# Side-chain replacements in a nanobody designed against a bacterial ABC transporter ATPase

The target was a bacterial ABC transporter ATPase.

Target sequence: MLTPFDTLSPKARIWIYQADRKITASEEQTILSEAEKFIGEWAAHGQALLASAAVFHSHFLVIATDENFNLASGCSIDSSFRFVQQLGSEMNIDFFQRTNIAFSINDEVTLIPMSKIKQEVAAGRLQSENLFFDNNISDKSELAEKWLVKADKSWLKRYFQTSPSVL

Starting nanobody, numbered sequentially: QLQLVESGGGLVQPGGSLRLSCEASGFTVSTRNMYWYRQAPGKQRELVAFIDKKGSTGYADSVKGRFTISRDNAKNTVYLQMNSLRPEDTAIYYCVTSFRIGGRLVAYWGKGTPVTVSS

All structures and changes in binding described here were predicted, not measured.

## Round 1: S98T and L105I

The CDR3 replacements S98T and L105I gave a far poorer predicted binder than the starting nanobody, which remained the template. Both positions still touched target P4, and I105 kept target L2 while adding E36. However, the nanobody shifted, losing the hydrogen bond from its K64 to target Q47 and the salt bridge from its R104 to target D6.

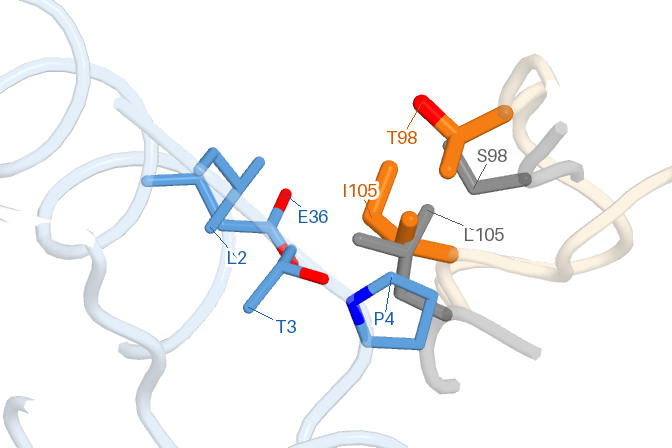
L105I and S98T near target L2, P4 and E36, with old side chains gray, new ones orange and target residues blue. Here and below, any dashes link polar atoms that lie close in one sampled model; some don't hold up in repeat predictions, and the text doesn't count them.

## Round 2: S98L, L105F and V106Y

Together, S98L, L105F and V106Y in CDR3 were predicted to improve binding, and all entered the template. L98 reached target L2 as well as P4. F105 kept target L2, exchanged P4 for L32 and formed a main-chain hydrogen bond with F5, while Y106 lay against target D6. The salt bridge to target E36 passed from binder R100 to K53, and that to target D6 disappeared. Burying more nonpolar surface probably helped, although this round isolated no single replacement.

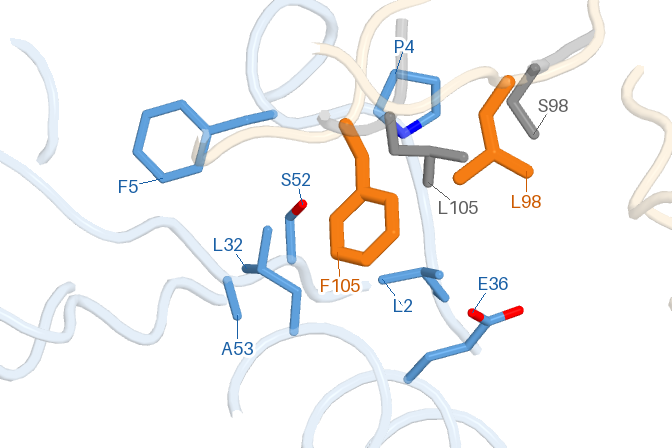
L105F and S98L among target L2, P4, F5 and L32.

## Round 3: R104L

R104L, also in CDR3, produced a better predicted binder and was carried forward. Arginine had rested on A54 and F56 of a target strand; leucine retained both and added target F5. This hydrophobic patch presumably suited a nonpolar side chain better than a charged one.

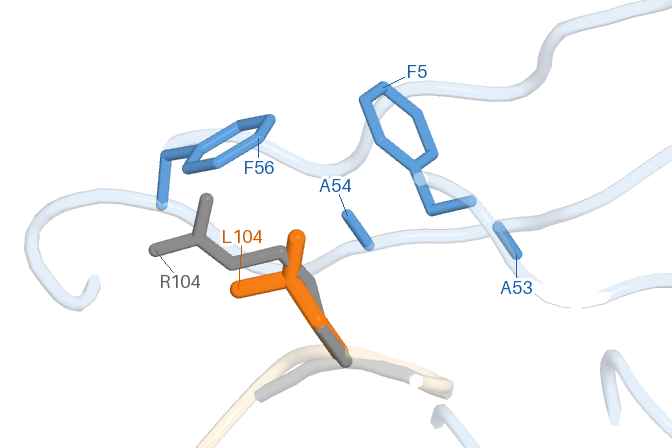
R104L beside target F5, A54 and F56.

## Round 4: N33Y and I101G

Combining N33Y in CDR1 with I101G in CDR3 was predicted to improve binding, and this design became the template. N33 had touched target M1 and hydrogen-bonded to the L2 backbone. Y33 gave up that bond but lay against target M1, L2 and E36, hydrogen-bonding to the glutamate. Its longer reach was a plausible source of the gain. Position 101 made no lasting contact before or after, though glycine may have helped the loop bend.

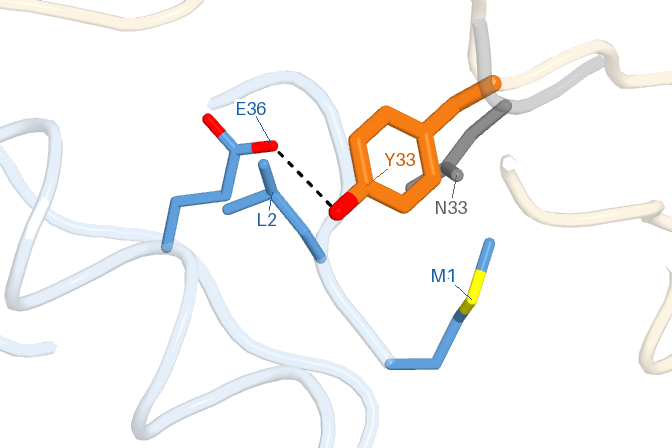
N33Y with target M1, L2 and E36.

## Round 5: A107R

The CDR3 replacement A107R was predicted to impair binding severely and was discarded. Alanine had sat against target P4, with its backbone hydrogen-bonded to target D6. Arginine touched target T7 instead, and binder Y33 lost its bond to target E36. The long side chain may not have fitted so close to the target, a cost that a new salt bridge from binder K54 to target E41 did not offset.

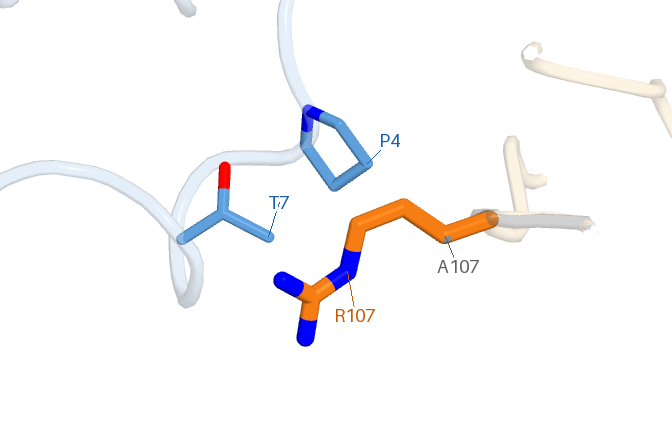
A107R near target P4 and T7, with the old binder superimposed on the new pose.

## Round 6: Y35W, F50V and F105W

With Y35W in CDR1, F50V in CDR2 and F105W in CDR3, the nanobody was a much poorer predicted binder, so the template stood. V50 and W105 preserved their predecessors' contacts, and W35 still hydrogen-bonded to the target L2 backbone. Yet binder positions 33, 35 and 52 all lost target M1, suggesting a looser fit around the target's N-terminus.

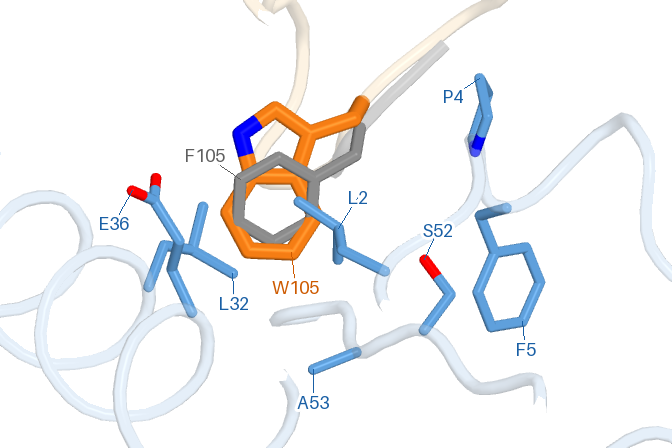
F105W amid target L2, L32, E36 and A53.

## Round 7: Y35H and D52W

Pairing Y35H with D52W in CDR2 was predicted to impair binding greatly, and neither was kept. The shorter histidine still touched target M1 and T3 but lacked tyrosine's P4 contact and its bond to the L2 backbone. Binder position 52 left target M1 for G40. Either change could have weakened the modelled hold on the N-terminus.

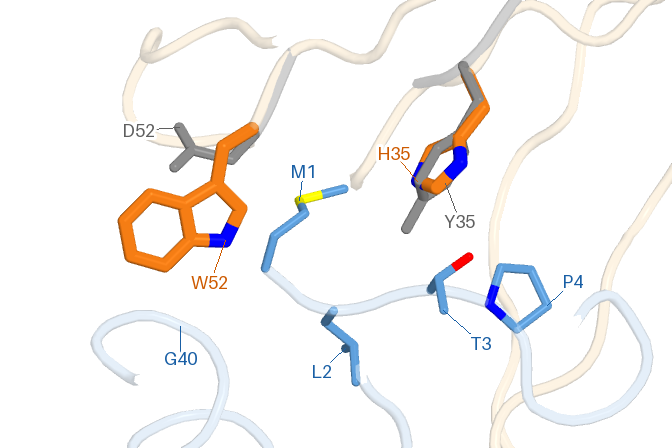
Y35H and D52W with target M1 to P4 and G40.

## Round 8: Y35N, F50Y and R100H

Y35N, F50Y and R100H, one in each CDR, yielded a far poorer predicted binder and were dropped. In the template, Y35 and F50 met target M1, while R100 engaged the target helix from Q29 to E36. The variant could not be placed reliably on the target, so its contacts offered no explanation.

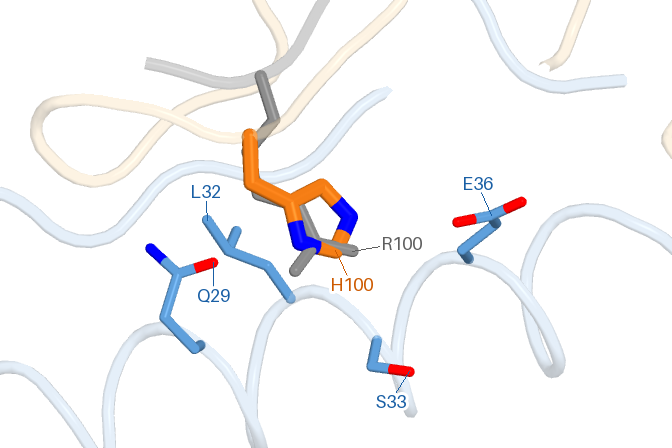
R100H alongside target Q29, L32, S33 and E36.

## Round 9: R100Q

R100Q alone left predicted binding essentially unchanged, and the template retained arginine. R100 had hydrogen-bonded to target Q29 and S33, touched L32 and formed a salt bridge with E36. Glutamine kept only a bond to Q29 and the L32 contact. The charge therefore seemed dispensable, perhaps because binder K53 also paired with target E36.

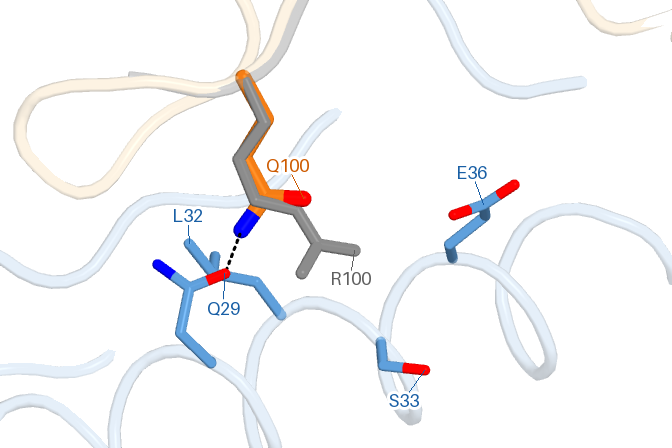
R100Q next to target Q29, L32, S33 and E36.

## Round 10: Y33W and Y35L

The CDR1 pair Y33W and Y35L made a much poorer predicted binder and was not adopted. W33 maintained contact with target M1 and L2 and a hydrogen bond to E36. L35, whose side chain cannot hydrogen-bond, only grazed target L2 and T3. That made position 35 the likelier cause, although the replacements were not tested separately.

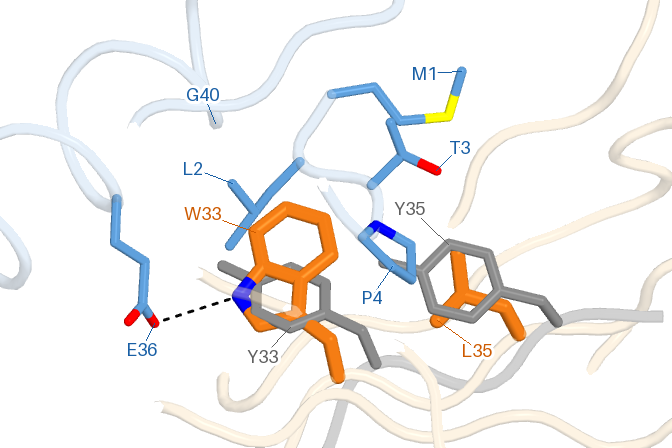
Y33W and Y35L near target M1 to P4, E36 and G40.

## Round 11: F105L

On its own, the reversion F105L was predicted to impair binding sharply, so phenylalanine stayed. The main-chain bond to target F5 survived, but packing against target L2, L32 and A53 vanished, and binder Y33 lost target M1 and E36. The aromatic ring apparently bridged the target's N-terminus, helix and strand in a way that leucine could not.

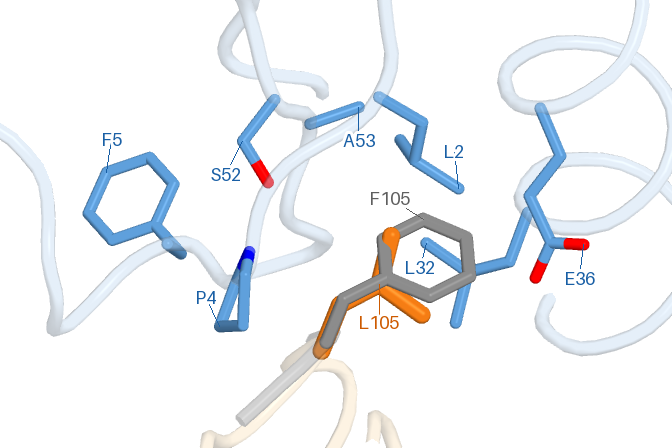
F105L among target L2, F5, L32 and A53.

## Round 12: L98W, L104G and F105I

Introducing L98W, L104G and F105I into CDR3 gave a far poorer predicted binder, leaving the template as it was. W98 met target E36 instead of L2, T3 and P4. G104, lacking a side chain, lost target F56 and only brushed A54, while I105 lost target L32 and A53. The loop's reduced hydrophobic packing probably accounted for the result.

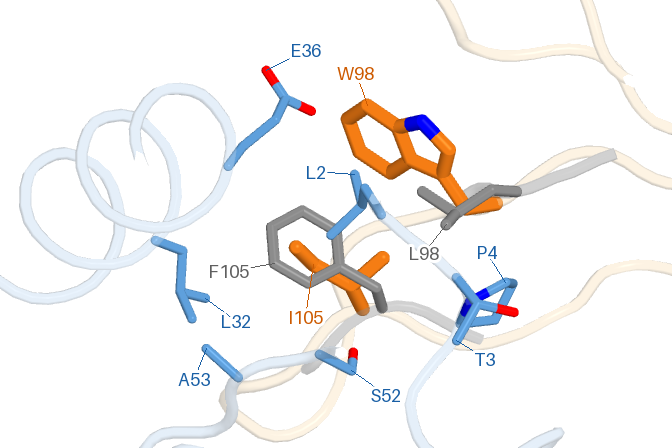
F105I and L98W with target L2, P4, L32, E36 and A53.

## Round 13: Y59R, L98Y and A107H

Y59R in CDR2, with L98Y and A107H in CDR3, was predicted to impair binding heavily, and none was retained. Position 59 hardly reached the target in either form. Y98 and H107 touched only target P4, giving up L2, T3 and the hydrogen bond to D6. The nanobody shifted, possibly to accommodate the bulkier rings, and its Y33 parted from target E36.

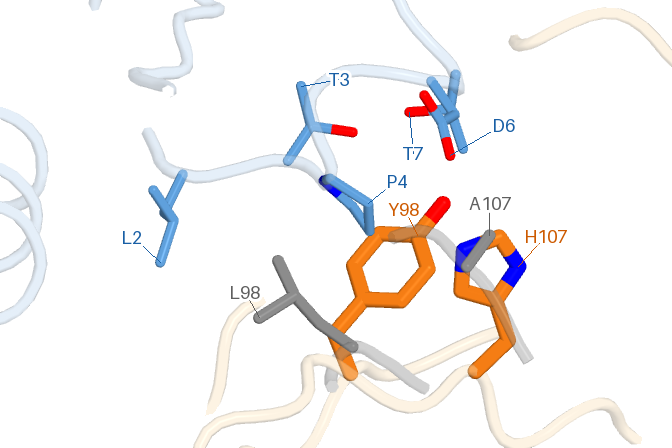
L98Y and A107H beside target L2, T3, P4 and D6.

## Round 14: L98V

L98V made no appreciable difference to predicted binding, and leucine remained in the template. Valine kept target P4 but lost L2 and T3. Elsewhere, framework Y37 lost its hydrogen bond to target T3, and binder F105 gained contact with target E36. A smaller aliphatic side chain against the proline appeared sufficient.

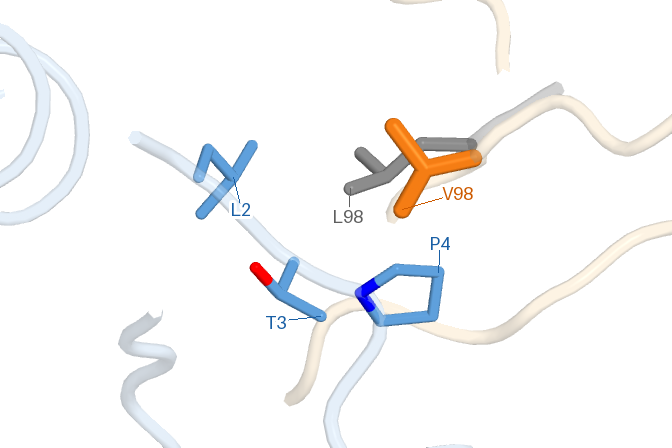
L98V with target L2, T3 and P4.

## Round 15: L98F, F105I and Y106V

The CDR3 combination L98F, F105I and Y106V was a much poorer predicted binder and was set aside. No dependable model of the complex emerged, so the new contacts were unknown. In the template, Y106 only skimmed target P4 and D6, whereas L98 and F105 were closely engaged, making their replacement the more probable cause.

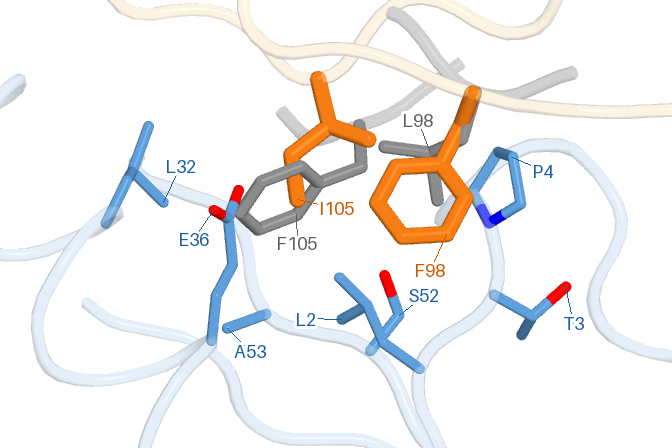
F105I and L98F near target L2, P4, L32 and A53.

## The design with N33Y, S98L, I101G, R104L, L105F and V106Y

The template from round 4 was the best overall, a far better predicted binder than the starting nanobody, with a confidently modelled interface.

Final sequence: QLQLVESGGGLVQPGGSLRLSCEASGFTVSTRYMYWYRQAPGKQRELVAFIDKKGSTGYADSVKGRFTISRDNAKNTVYLQMNSLRPEDTAIYYCVTLFRGGGLFYAYWGKGTPVTVSS

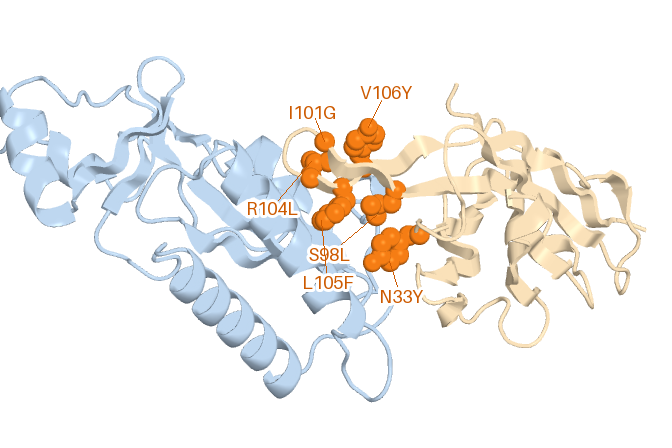
The whole final complex, with the target pale blue, the binder pale orange and side chains that differ from the start as orange spheres.

## What the predictions favored

The predictions favored a binder that enclosed the target's N-terminal M1 to P4 and covered the neighboring hydrophobic surface. In CDR3, single replacements supported phenylalanine at 105, between target L2, L32 and A53; leucine at 104, over target A54 and F56; and a small alanine at 107, beside target P4. In CDR1, the preferred residues were Y33, hydrogen-bonded to target E36, and Y35, bonded to the target L2 backbone, although both were changed only in combinations. Binder position 98 accepted leucine or valine, and position 100 arginine or glutamine.

The changes to avoid were an aliphatic residue at 105 and a bulky one at 107. Designs that replaced Y35, or carried an aromatic residue at 98, glycine at 104 or tryptophan at 105, were also much poorer predicted binders, though each contained other replacements that may have shared the blame.